# An Antibody Fv Against a MoaD/ThiS Family Protein

## The starting design

The target is a MoaD/ThiS family protein from Gammaproteobacteria, a family of small sulfur carriers with a ubiquitin-like fold. The binder is an antibody Fv made of a heavy-chain variable domain (HC) and a light-chain variable domain (LC). Residues are numbered sequentially along each chain, not by an antibody scheme.

Target sequence: MALVIFSSELQKFTGEERVEVSASTYRQLVDGILKRYPDMPPEEITEKAVSIDGMIIQDPLLDPVDENSEVHFLDRISGG

Starting design, HC then LC: VH: DVQLQESGPGLVKPSQSLSLTCTVTGYSITDLNSLNWIRQFPGNELEWMGYISSSERIGYNPSLKSRISITRDTSKNQFFLQLNPVTTEDTATYYCARLAVTVDDEDYWGQGTLVTVSA VL: DIKMTQSPSLMSASPGEKVTMTCSASSSVDYVYWYQQKPRSSPKPWIYLTSKLASGVPARFSGSGSGTSYSLTISSMEAEDAATYYCQQFYNSTVTFGAGTKLEIK

Co-folded model of the target and the binder:
Amino acid sequence: MALVIFSSELQKFTGEERVEVSASTYRQLVDGILKRYPDMPPEEITEKAVSIDGMIIQDPLLDPVDENSEVHFLDRISGG
Amino acid sequence: DVQLQESGPGLVKPSQSLSLTCTVTGYSITDLNSLNWIRQFPGNELEWMGYISSSERIGYNPSLKSRISITRDTSKNQFFLQLNPVTTEDTATYYCARLAVTVDDEDYWGQGTLVTVSA
Amino acid sequence: DIKMTQSPSLMSASPGEKVTMTCSASSSVDYVYWYQQKPRSSPKPWIYLTSKLASGVPARFSGSGSGTSYSLTISSMEAEDAATYYCQQFYNSTVTFGAGTKLEIK
């Protein structure tokens, strides 16, 4: 299962910093997270920056996520 | 406790292949999320060359992608750079590194190894 | 490709002076990272995710910016801050470094 590390903003919905999720793509990963935390509005996670295996991915929709992947959701910097 | 060390020939002839090894001690490379090759030219300019992740995702600098290969051997806890062919413009200090994305992780860098490409 | 342009390439500051150096990206990026390098050493992580100081970095350092424009600031220059500073970005699964700003003590 991939290890997911939540930003501080997302932890307000998850109550936990880390979770393991079974998925083979970013889309499946996000869908699994939204199912696990039904009070999370989808835009809260889909608007976050993401790193997969130490690389920040701009448009990660179908990007692979593997059993040993580490996925960080990162709070975006407010533009002003 | 985690250490990365580059090894390989310090002198390579133009048109030949450059092969470097990064040996990792104190941690398994299957548990480090990304392992990178970075080089520094004599004028101190840094160039990221590419990475291999713990899940074997590979990314290369587009300027090098026709010449570069990054692989690993988990049984030896090593990962490798091959650059072929080389020119004198490839003379640089080569680093292997694990780059951390957040402050909760640590960067690990090797000491670097100088590779000179000359006839 | 994203190019990272650092300015100035060389600067000097006296002890106690405020120092600001800049890093411009050719296209919008999400974050900029900063590294400090001294002679005969590998680069050291200095600032993560634009504004988060690496462990052991003095509080006089700060980072800011968004989009294409980023900066590193030292509120009061100290002799130990003399070094070369590189900005770096992660974008579209690539990594790009700036050419560096060499900071000298007057």

Every structure and every change in binding described here is computed, not measured, so whether any of these designs really binds is unknown. The starting design has no reliably modelled placement on the target, so its contacts cannot be described. Each mutant below is built from the working design, meaning the best one so far, and is compared with it.

## HC E to F at position 106, with LC K to E at position 52

These substitutions put an aromatic ring in place of an acid in CDR-H3 and reverse a charge in CDR-L2. Predicted affinity decreases, and the working design stays as it is. Neither residue has a trustworthy modelled contact before or after the change, so the structures offer no explanation, and the two effects cannot be separated.

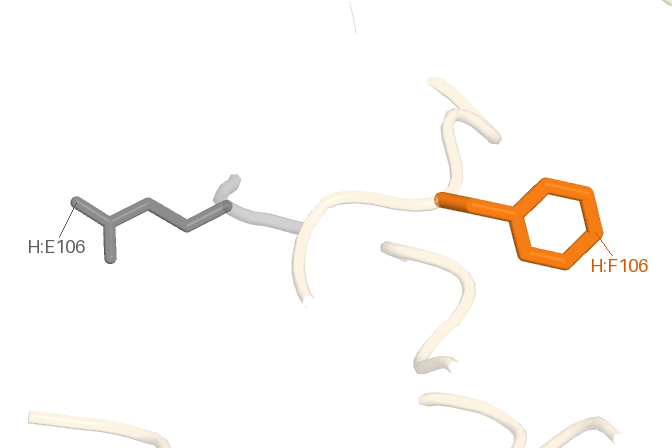
HC E to F at position 106, with the old side chain gray, the new one orange and the old binder laid onto the new pose; no target residue is close enough to be drawn in blue. Dashes in these pictures mark polar contacts in a single prediction; the text goes by what most predictions agree on, which may be fewer bonds.

## LC Y to F at position 31

This substitution in CDR-L1 removes a hydroxyl and keeps the ring. Predicted affinity increases, and F31 enters the working design. The binder now has a usable modelled placement, in which F31 sits against the target's A49, I56, L74 and I77. A ring without a polar group probably suits this greasy patch, though the lack of a reliable earlier pose prevents a direct comparison of contacts.

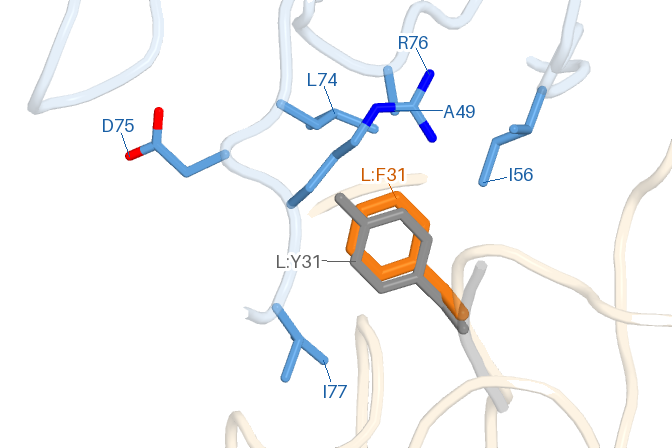
LC Y to F at position 31, with target residues A49, I56, L74, D75, R76 and I77.

## HC S to R at position 54, with LC Y to L at position 91

One substitution lengthens and charges a CDR-H2 side chain; the other swaps a CDR-L3 ring for a smaller aliphatic group. The pair raises predicted affinity, and both are carried forward. S54 makes only slight contact with the target's D53 and N68, whereas the R54 side chain hydrogen-bonds to the backbone of N68. Y91 rests on the target's Q58, and L91 keeps that contact while adding I56. Nearby, HC W48 now meets M55, and LC F90 and N92 gain hydrogen bonds to the backbone of I56 and Q58. The longer polar reach of arginine may help, but this mutant does not show which substitution matters more.

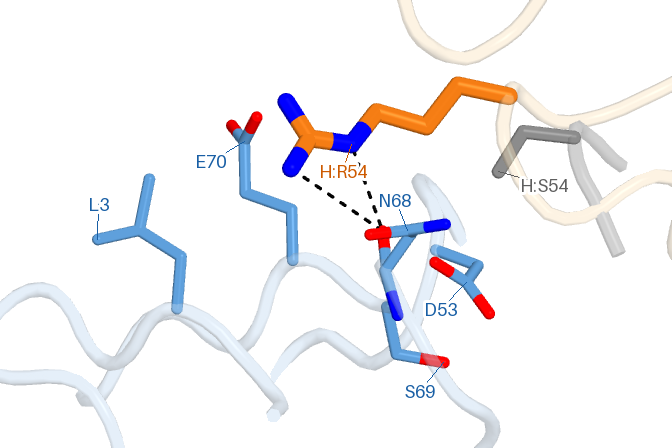
HC S to R at position 54, with target residues L3, D53, N68, S69 and E70.

## HC L to F at position 32, with LC F to L at position 90

Here CDR-H1 gains a ring and CDR-L3 loses one. Predicted affinity increases again, and both substitutions join the working design. Position 32 has no steady target contact in either form. At position 90, the backbone hydrogen bond to the target's I56 survives, and L90 touches M55 as well as I56. HC V101 also reaches H72, while HC N33 loses its contact with D53. The flexible leucine may fit between M55 and I56 more easily, but the gain belongs to the pair.

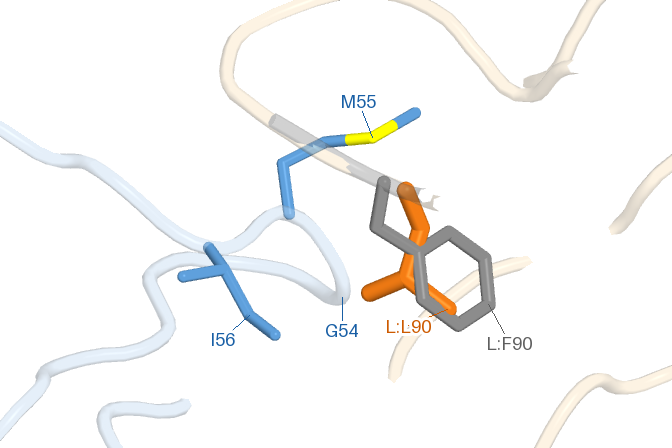
LC F to L at position 90, with target residues G54, M55 and I56.

## HC T to V at position 102

This CDR-H3 substitution trades a hydroxyl for a methyl group at nearly constant size. The mutant's predicted affinity increases, so V102 is kept. T102 only grazes the target's H72 and L74; V102 settles firmly against H72. The likely benefit is a less polar surface facing the histidine ring. It comes despite two losses, HC S55 from N68 and HC V101 from H72.

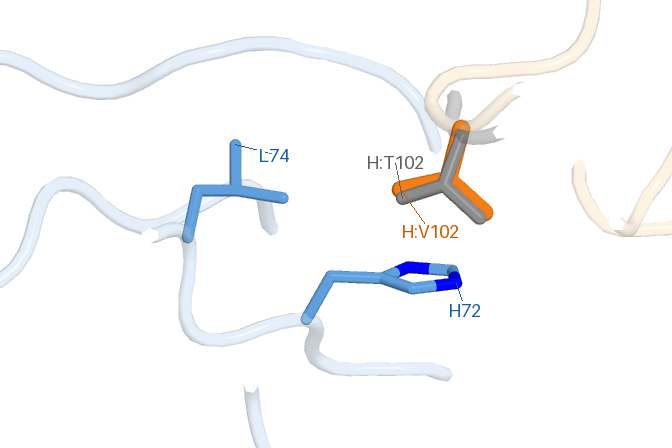
HC T to V at position 102, with target residues H72 and L74.

## HC R to S at position 54

This mutant returns one CDR-H2 position to its starting residue and changes nothing else. Predicted affinity decreases sharply, and R54 stays. The hydrogen bond from R54 to the backbone of the target's N68 disappears, leaving S54 with little contact there. HC R57 also loses its salt bridge with D66, and a regained contact between HC N33 and D53 does not make up the difference. Serine is probably too short to replace the arginine's interaction.

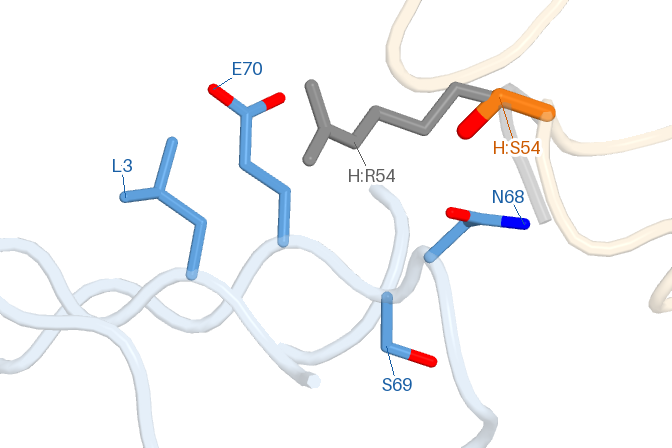
HC R to S at position 54, with target residues L3, N68, S69 and E70.

## HC N to H at position 33, with LC L to Y at position 91

CDR-H1 receives an imidazole ring, and CDR-L3 returns to its starting tyrosine. Predicted affinity falls a long way, and neither change is kept. N33 hydrogen-bonds to the backbone of the target's G54 and lies against E70; H33 does little more than brush D53. L91 touches I56, I57 and Q58, while Y91 loses I57. LC S28 and D30 also let go of Q58 and I56, although HC S55 gains a hydrogen bond to D66. The lost polar contact at position 33 may contribute, but the two substitutions are not separated.

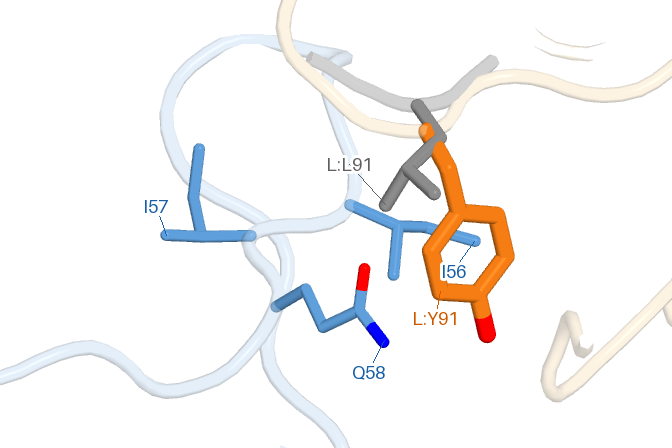
LC L to Y at position 91, with target residues I56, I57 and Q58.

## LC S to N at position 93

This CDR-L3 substitution exchanges a small polar side chain for a larger one. Predicted affinity decreases, and S93 remains. Both residues make only marginal contact with the target's M55, so the contacts do not account for the drop. At most, the extra amide gains nothing visible beside a nonpolar methionine.

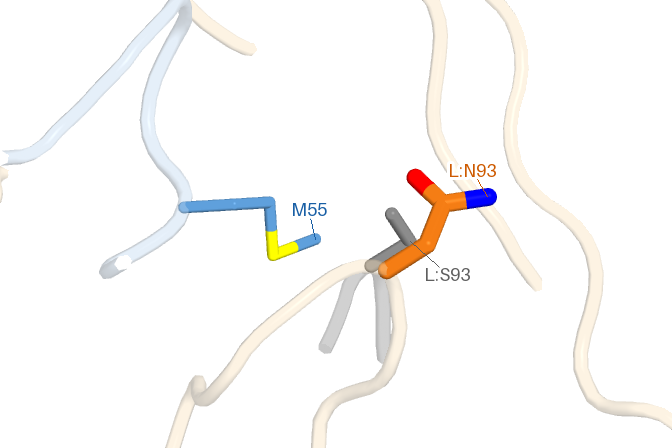
LC S to N at position 93, with target residue M55.

## HC S to G at position 55

The substitution strips a CDR-H2 residue of its side chain. It lowers predicted affinity, and the working design keeps S55. That serine hydrogen-bonds to the target's D53, while G55 has only fleeting contact with D66 and N68. The plausible reason is simple: glycine has no hydroxyl to offer the aspartate.

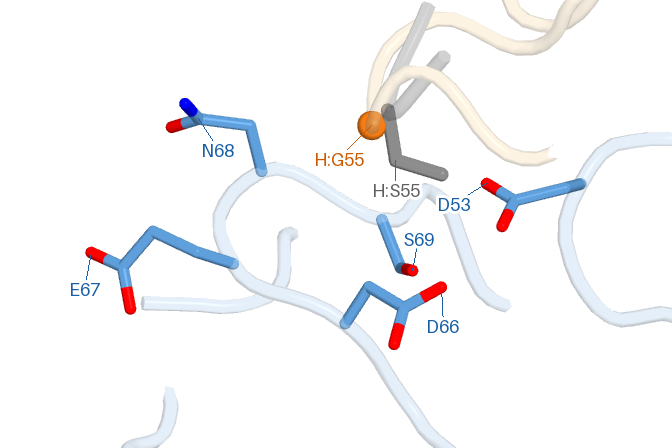
HC S to G at position 55, with target residues D53, D66, E67, N68 and S69.

## LC L to F at position 90

CDR-L3 takes back its starting phenylalanine, this time with no other change. The mutant shows a large decrease in predicted affinity, and L90 is retained. The backbone hydrogen bond to the target's I56 persists, and F90 even rests its ring on I56. The one recorded loss is HC V101's contact with L74. These contacts explain little of so large a drop; the bulkier ring may disturb the surrounding fit.

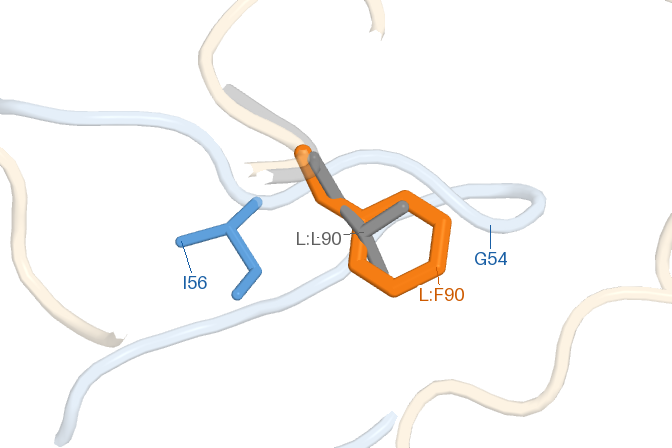
LC L to F at position 90, with target residues G54 and I56.

## HC N to H at position 33, with LC S to N at position 93

This mutant pairs two substitutions already seen, one in CDR-H1 and one in CDR-L3. Predicted affinity decreases, and the working design is unchanged. H33 has no steady contact, so the hydrogen bond to the backbone of the target's G54 and the contact with E70 both vanish. N93 still only skims M55. The loss at position 33 may matter, but N93 alone also lowers the prediction, so histidine's share is unknown.

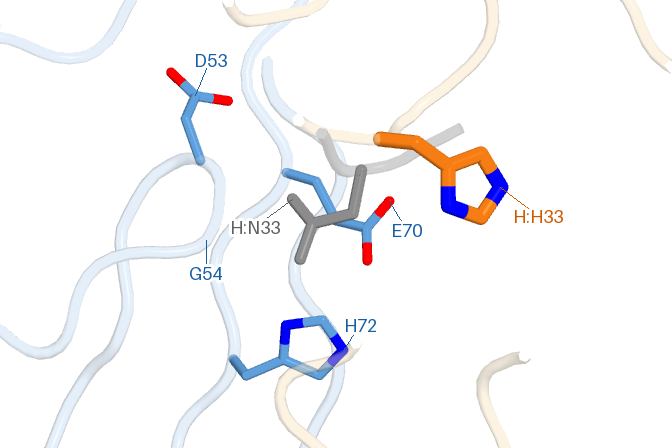
HC N to H at position 33, with target residues D53, G54, E70 and H72.

## LC F to R at position 31

A charged, flexible side chain replaces the CDR-L1 ring. Predicted affinity decreases greatly, and F31 stays. F31 covers the target's A49, I56, L74 and I77, whereas the mutant has no dependable modelled placement at all. Arginine's charge is probably a poor match for this mostly nonpolar patch.

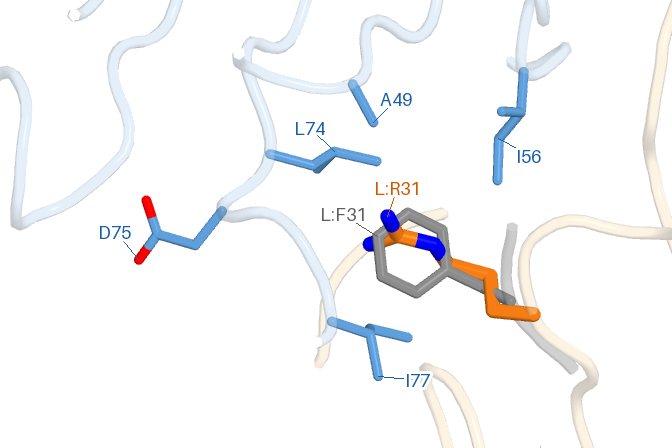
LC F to R at position 31, with target residues A49, I56, L74, D75 and I77.

## LC L to S at position 49

This CDR-L2 substitution replaces an aliphatic side chain with a small polar one. Predicted affinity drops steeply, and L49 is kept. L49 rests on the target's L74; S49 merely grazes I77. The loss of a greasy contact is the likely cause. HC D104 also moves away from the like-charged E17, which would be expected to help, not harm.

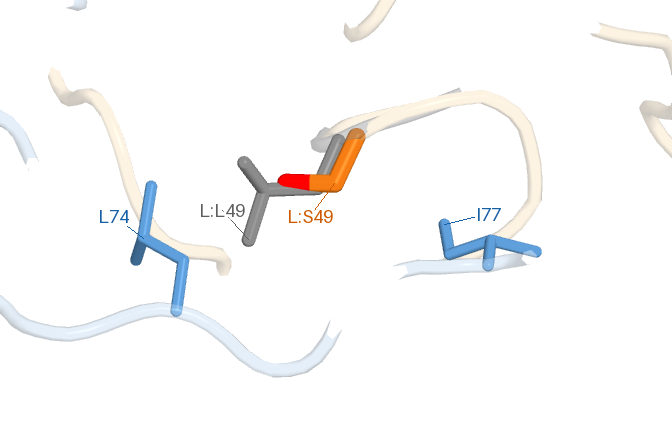
LC L to S at position 49, with target residues L74 and I77.

## HC N to Y at position 33, with LC S to Y at position 93

Both positions, in CDR-H1 and CDR-L3, receive tyrosine. Predicted affinity is essentially unchanged, so the working design stands. Y33 covers the target's D53, G54, E70 and H72 but gives up the hydrogen bond to G54's backbone. Y93 touches M55 and I57 and hydrogen-bonds to D63. HC R54 gains a salt bridge with E70, while HC S55 loses its hydrogen bond to D53 and HC V101 its contact with L74. New aromatic contacts may simply offset what is lost.

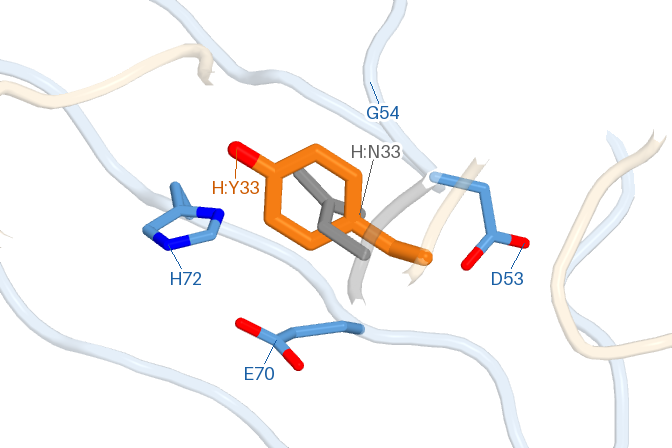
HC N to Y at position 33, with target residues D53, G54, E70 and H72.

## LC F to L at position 31

This CDR-L1 substitution keeps the side chain nonpolar but removes the ring. Predicted affinity decreases markedly, and F31 is retained. Of the target's A49, I56, L74 and I77, L31 holds only I56, and LC D30 loses its own contact with I56. A new salt bridge between HC R54 and E70 does not rescue the mutant. Leucine is probably too small to span the patch that phenylalanine covers.

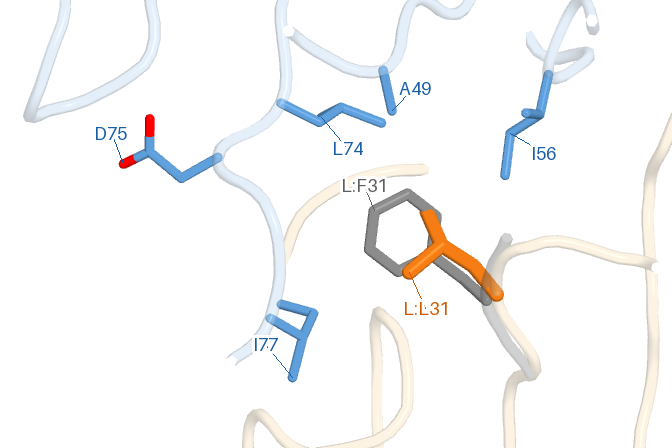
LC F to L at position 31, with target residues A49, I56, L74, D75 and I77.

## HC S to E at position 53, with LC T to A at position 50

CDR-H2 gains an acid, and CDR-L2 loses a hydroxyl and some bulk. Predicted affinity decreases strongly, and neither substitution is adopted. In the working design, S53 sits against the target's D53 and T50 against I77; the mutant has no reliable placement. An acid facing D53 would be expected to repel it, but the contribution of A50 is not isolated.

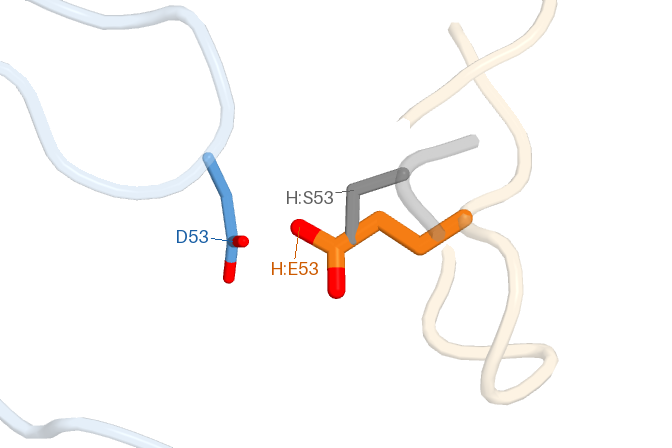
HC S to E at position 53, with the variant laid onto the earlier design's pose and target residue D53 drawn.

## The final design

The overall best is the working design that first appears with HC V102. It differs from the start by HC F32, R54 and V102 and LC F31, L90 and L91. Its predicted affinity is far higher than the starting design's, and its modelled interface carries moderate confidence.

Final design, HC then LC: VH: DVQLQESGPGLVKPSQSLSLTCTVTGYSITDFNSLNWIRQFPGNELEWMGYISRSERIGYNPSLKSRISITRDTSKNQFFLQLNPVTTEDTATYYCARLAVVVDDEDYWGQGTLVTVSA VL: DIKMTQSPSLMSASPGEKVTMTCSASSSVDFVYWYQQKPRSSPKPWIYLTSKLASGVPARFSGSGSGTSYSLTISSMEAEDAATYYCQQLLNSTVTFGAGTKLEIK

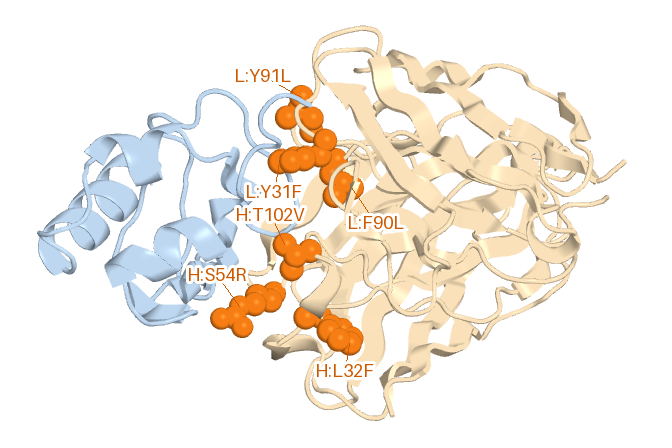
The whole final complex, with the target pale blue, the binder pale orange and the side chains that differ from the start as orange spheres.

## What this target wants from a binder

The predictions favor a nonpolar light-chain surface over the target's A49, I56, L74 and I77. LC position 31 is its clearest anchor: phenylalanine is preferred to tyrosine, leucine and arginine, so both the ring and its lack of polarity seem to count. Position 49 favors leucine over serine. Position 90 favors leucine over phenylalanine, for reasons the contacts leave unclear. Leucine also appears in the better design at position 91, but only in paired changes.

The heavy chain faces a more polar, acidic edge. Arginine at position 54, reaching the backbone of N68, is strongly favored over serine, and R57 forms modelled salt bridges with D53 and D66. Serine at position 55 is preferred to glycine. At position 33, asparagine makes useful polar contacts; tyrosine may be tolerated, while histidine looks doubtful, though each was tried only alongside another change. Valine at position 102 suits H72 better than threonine.

The predictions advise against charge or lost bulk in the greasy patch, and against shortening R54. Added acid near D53 is also a risk, though that evidence comes from a paired change. HC D104 and D105 already lie near the target's E17 and E70, but D105 also hydrogen-bonds to H72, and neither position has been tested.